Target, a stress-response A/B barrel domain-containing protein from Bacteroidota (possibly just one domain): MIKHIVIWKFHESANGKTKAENIAEAVKRLLAMEGRIPGLLKIECGENITFNEAYWDLALYTEFDTENSLRIYETHPVHEEVKKCLALVRDKRVALDYMV

Starting nanobody, numbered sequentially rather than by an antibody scheme: QVQLVESGGGLVRTGGSLRLSCAASGSISSDNFKKWYRQAPGLQREWIATIDGANMRAYASSVEGRFTGSRENEETVYLYLNNLEPEDTAVYYCEVDDDDGEIDYWGQGTQVTVSS

Here is the predicted structure of the unmutated complex.
Amino acid sequence: MIKHIVIWKFHESANGKTKAENIAEAVKRLLAMEGRIPGLLKIECGENITFNEAYWDLALYTEFDTENSLRIYETHPVHEEVKKCLALVRDKRVALDYMV
Amino acid sequence: QVQLVESGGGLVRTGGSLRLSCAASGSISSDNFKKWYRQAPGLQREWIATIDGANMRAYASSVEGRFTGSRENEETVYLYLNNLEPEDTAVYYCEVDDDDGEIDYWGQGTQVTVSS
Repeated sequence: MIKHIVIWKFHESANGKTKAENIAEAVKRLLAMEGRIPGLLKIECGENITFNEAYWDLALYTEFDTENSLRIYETHPVHEEVKKCLALVRDKRVALDYMV
Repeated sequence: QVQLVESGGGLVRTGGSLRLSCAASGSISSDNFKKWYRQAPGLQREWIATIDGANMRAYASSVEGRFTGSRENEETVYLYLNNLEPEDTAVYYCEVDDDDGEIDYWGQGTQVTVSS
């Protein structure tokens, strides 16, 4: 089982939308990947609930059956479209992959 | 390695317009995203626009409707600054990053000064 975690920081505003509106759109697009990418077993998005300047804005948690499935996901057209939309409104991104 | 060179800055009066350009050079494909930032004296750097390789554009609310980004080719993007006001006075920077956060290149900046 492979776990893939991504955390983003968003711009305060973009395209006439607030940070909160852009995060809501990002969550919608991320969750819409469920059932469309082979080997993606679980997907969960969570917004930050702690008011602190050191905390970022949105987390993605995903599970894959194999490391190969994660590599396929990284270049899958469904994922690439979501990644491009996020890149327009996100400020920073960090990620972590681990196996259990 | 990539070098980014911004140009087109200058002195203009309130209500004026400028066109900034950002040209990438070097041995890389500048990838899909070119971003514009600005920094006024004594303030933090502010993101203002993103232009991707498919010419999709995003703007900060502070400039939306007045500034327009466009991509000329893989190496060059423009930022059209219209209806300029004194608070738009800043050094304007171009940045290139990729979706994975592996690349982060910056230019040296071009000065825009808007007088009353």

The site on the target comprises helical residues K83, K84, A87 and L88, loop residues H11, S13 to G16 and R90, and strand residues D91 and R93. All structures and binding effects here are computed predictions, not laboratory measurements. Each mutant is built on and compared with the template, meaning the best design so far.

After Y to W at position 59, in CDR2, the binder is predicted to roughly match the template's affinity. Both residues hydrogen-bond to the target's N15 through their backbone, which needs no particular ring. Binder E64 loses the target's N15 and G16, while binder K35 and D100 gain hydrogen bonds to its R90 and R93.

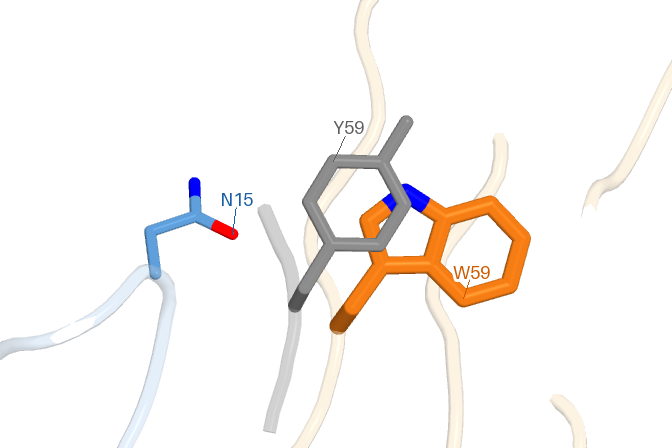
Y to W at 59 beside the target's N15, with the old side chain gray, the new one orange and target residues blue. In every panel, a dashed line is a polar contact in that particular model; the text follows the consensus of the predictions, so the two can differ.

Predicted binding with Y to N at position 59 trails the template's. The model cannot place this mutant reliably. Asparagine has the same backbone groups, so the side chain evidently matters too, perhaps by supporting the local structure.

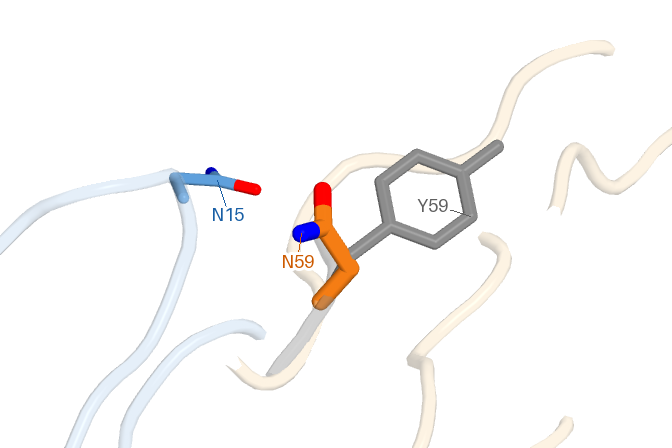
Y to N at 59, overlaid on the template's pose near the target's N15.

If the binder acquires A to Q at position 58, also in CDR2, the complex is expected to be less stable. Alanine rests against the target's L88, and the mutant has no dependable binding geometry. A long polar side chain may fit poorly there.

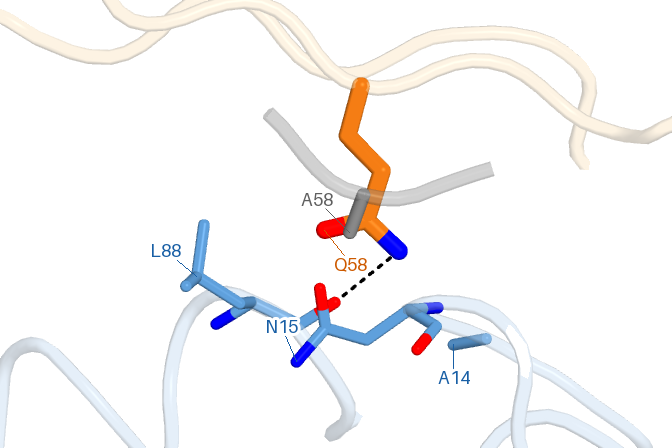
A to Q at 58, with the target's A14, N15 and L88.

The binder bearing Y to Q at position 59 engages the target less tightly in the model. Its placement is uncertain, so the bonds to the target's N15 cannot be assessed. Like asparagine, glutamine seems a poor substitute for a large, mostly hydrophobic ring.

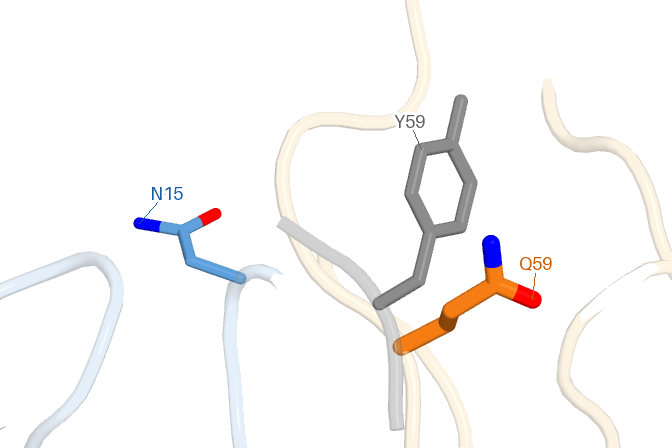
Y to Q at 59 near the target's N15.

With T to S at position 50, in CDR2, predicted affinity stays about level. Threonine sits against the target's L88, whereas serine, a methyl group shorter, only grazes it. Binder M56 also loses L88, yet the thinner packing seems tolerated.

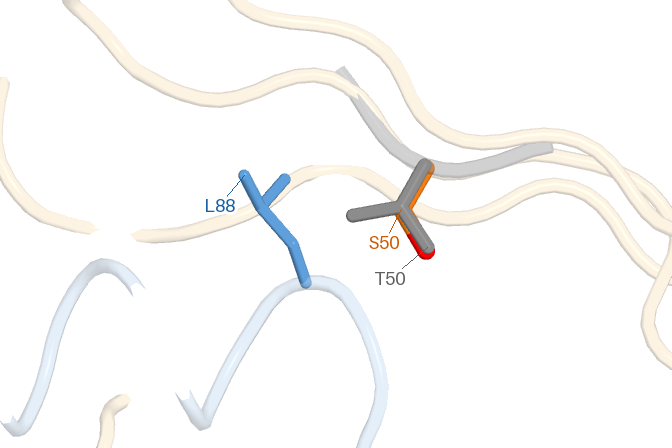
T to S at 50 beside the target's L88.

Computed binding with A to G at position 58 falls behind the template's, and no convincing complex emerges. Glycine removes the methyl group by the target's L88 and makes the backbone more flexible. Either could be costly.

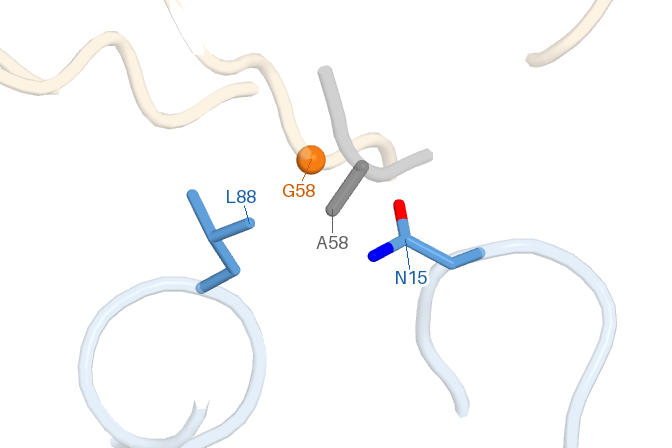
A to G at 58, with the target's N15 and L88.

Given F to T at position 33, in CDR1, the complex should be about as stable as before. Phenylalanine covers the target's A87 and L88, while threonine just brushes A87. Binder K35 gains hydrogen bonds to the backbone of the target's R90 and D91, which may compensate.

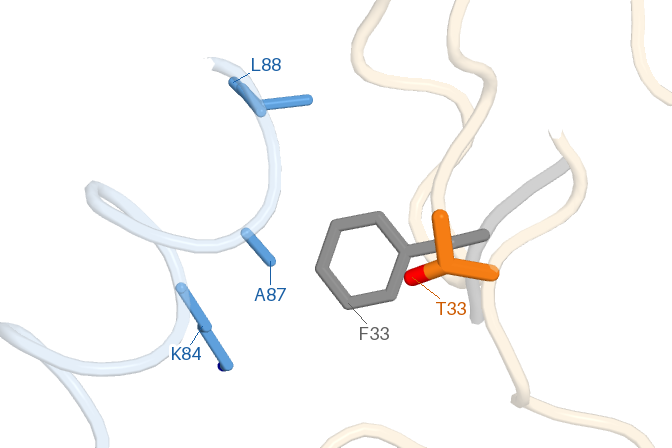
F to T at 33, with the target's K84, A87 and L88.

The mutant carrying A to Y at position 58 is predicted to hold the target less tightly. It finds no reliable orientation. Tyrosine could offer the target's L88 more surface than alanine does, but there may be no room for it.

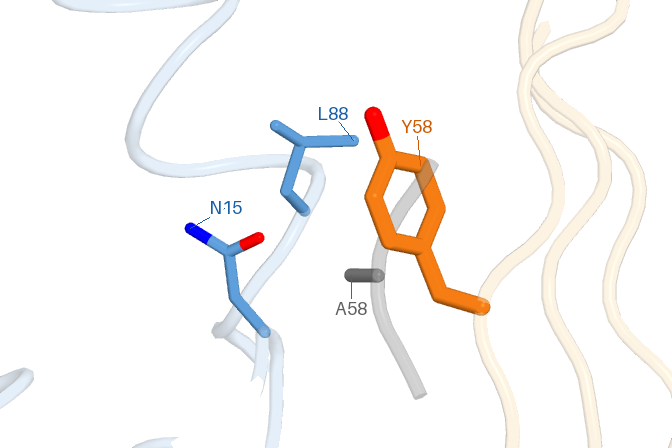
A to Y at 58, with the target's N15 and L88.

After F to D at position 33, predicted affinity drops. The model cannot settle on a docking. Although the target has basic residues nearby, this position faces its nonpolar A87 and L88, where burying a carboxylate is probably expensive.

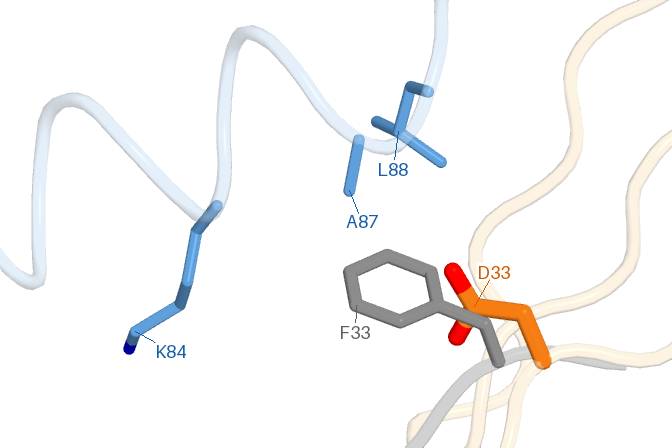
F to D at 33, with the target's K84, A87 and L88.

Modelled binding with A to P at position 58 is weaker than the template's, with no trustworthy structure to inspect. Proline replaces alanine's simple contact on the target's L88 with a ring that constrains the backbone, possibly disturbing binder Y59's bonds to the target's N15.

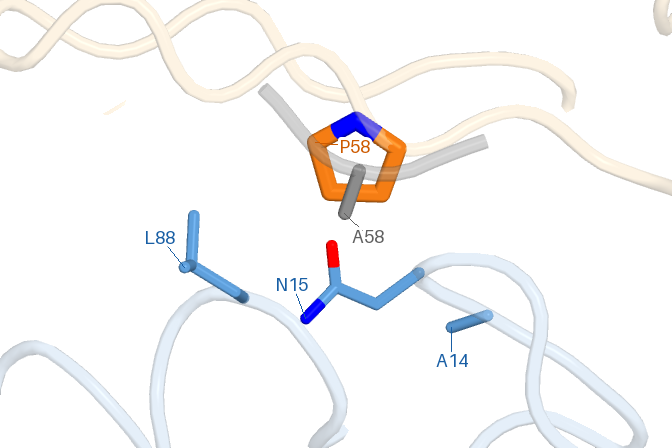
P in place of A at 58, with the target's A14, N15 and L88.

Assuming T to Y at position 50, the complex is expected to lose stability. The binder's position becomes uncertain. Since threonine and serine both fit beside the target's L88, tyrosine is plausibly too bulky.

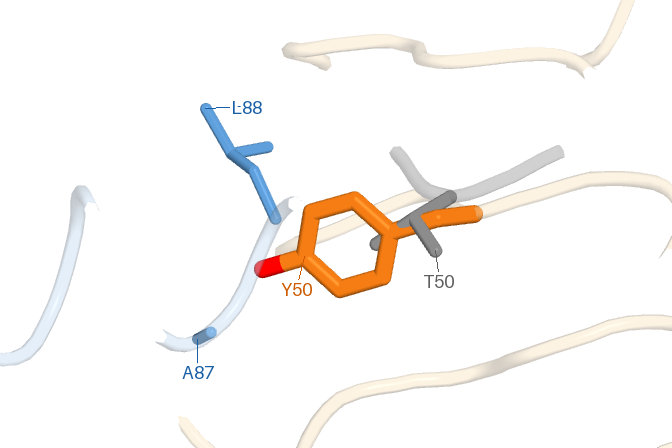
T to Y at 50, with the target's A87 and L88.

The binder with M to N at position 56, in CDR2, grips the target more tightly in the prediction and becomes the template. Both side chains lie against the target's L88, so the contacts don't explain the gain. A shorter, polar residue may suit the edge of that patch.

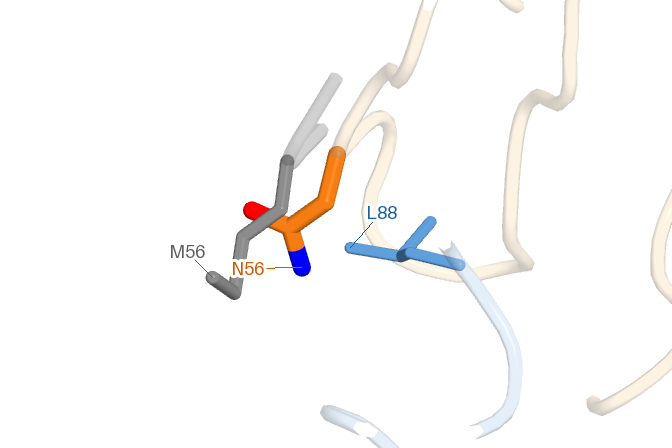
M to N at 56 beside the target's L88.

Retrying A to G at position 58 on this template lowers predicted affinity. This time the model places the binder, and glycine makes only glancing contact with the target's N15 and L88. That supports the idea that alanine's methyl group supplies useful packing.

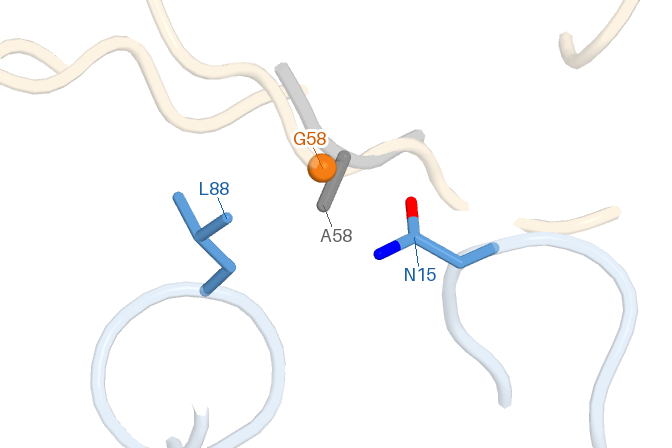
A to G at 58 in the N56 background, with the target's N15 and L88.

Predicted binding with D to L at position 98, in CDR3, resembles the template's. Here aspartate hardly reaches the target's R90, and leucine makes no consistent contact. Binder E95 and D104 gain salt bridges to the target's K92, while binder S61 loses a backbone hydrogen bond to its S13. The template stays.

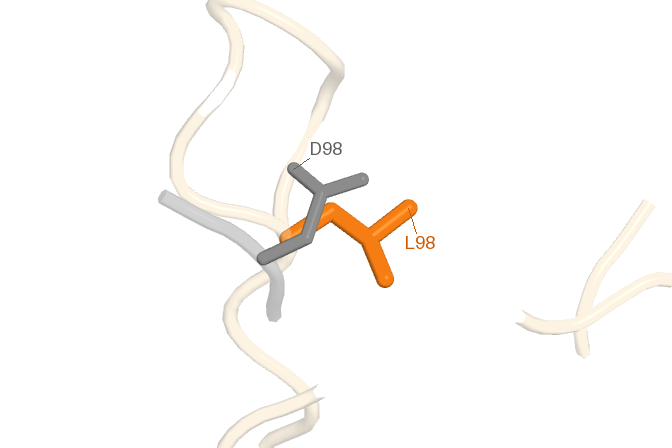
D to L at 98, with no target residue close enough to draw.

If the binder takes F to L at position 33, the computed complex is more stable, and the mutation is kept. In this template phenylalanine contacts only the target's A87, as does leucine. The contacts give no clear reason, though a smaller hydrophobic side chain may fit the helix better.

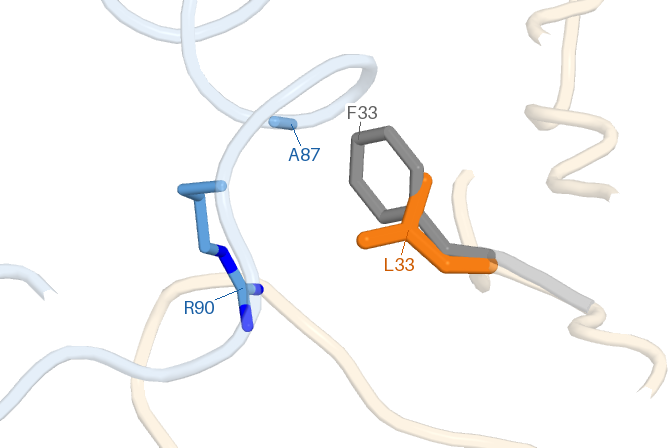
F to L at 33, with the target's A87 and R90.

The binder bearing Y to I at position 59 is modelled to engage about as tightly as the template, which is unchanged. The backbone bonds to the target's N15 persist, and binder R57 adds another. With tryptophan also tolerated and both amides disfavored, hydrophobic character seems to matter more than an aromatic ring.

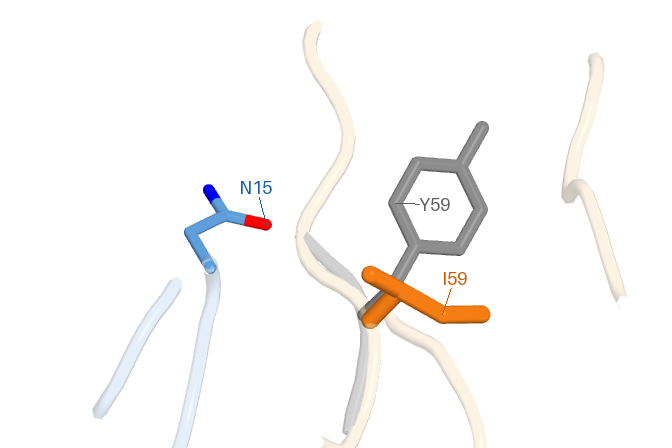
Y to I at 59 beside the target's N15.

After D to Y at position 99, in CDR3, predicted affinity rises, and this mutant becomes the template. Aspartate touches the target's K83, forms salt bridges with R90 and R93, and has a backbone hydrogen bond to R93. Tyrosine gives up those bridges, lies across K83, K84 and A87, and makes a backbone hydrogen bond to R90. Lysines have long hydrocarbon stems, and covering them probably outweighs the lost charge pairing.

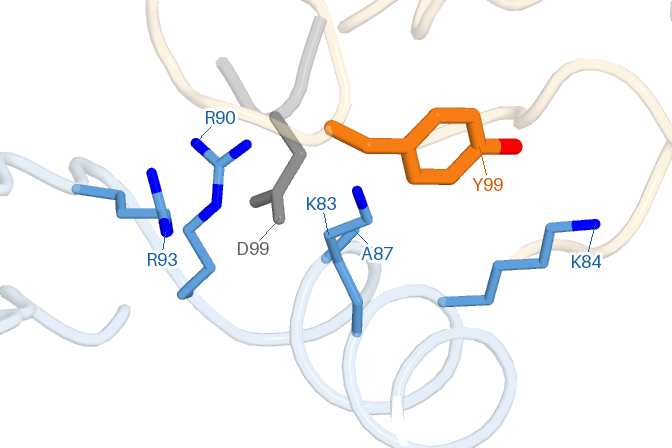
D to Y at 99, with the target's K83, K84, A87, R90 and R93.

The best design overall combines M to N at 56, F to L at 33 and D to Y at 99. Its predicted binding is far better than the starting nanobody's, although the modelled interface is only moderately certain.

Final sequence: QVQLVESGGGLVRTGGSLRLSCAASGSISSDNLKKWYRQAPGLQREWIATIDGANNRAYASSVEGRFTGSRENEETVYLYLNNLEPEDTAVYYCEVDDYDGEIDYWGQGTQVTVSS

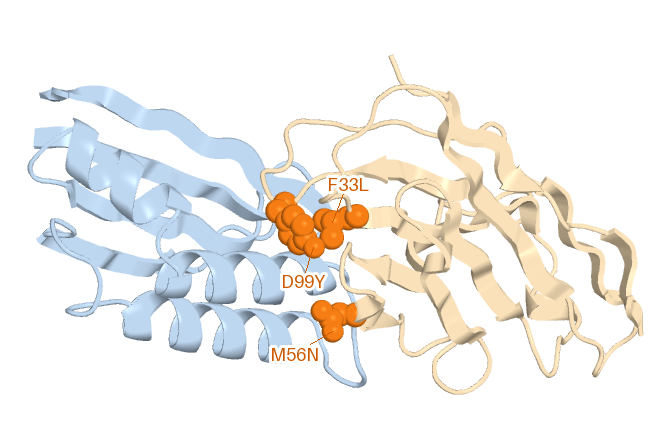
The final complex, with the target pale blue, the binder pale orange and side chains that differ from the start as orange spheres.

For this target, the predictions favor compact side chains around its L88: alanine at binder position 58, threonine or serine at 50, and asparagine over methionine at 56. Its helix is best covered by leucine at 33, against A87, and tyrosine at 99, across K83, K84 and A87. Position 59 works with a sizeable hydrophobic residue whose backbone bonds to the target's N15.

Binder W47, S61 and E64 also hold the target's H11 to G16 loop, and binder D97 and D100 pair with its R90 and K83, though none of these five is tested by mutation. The predictions argue against tyrosine at 50, aspartate at 33, asparagine or glutamine at 59, and glycine, proline or larger side chains such as glutamine and tyrosine at 58.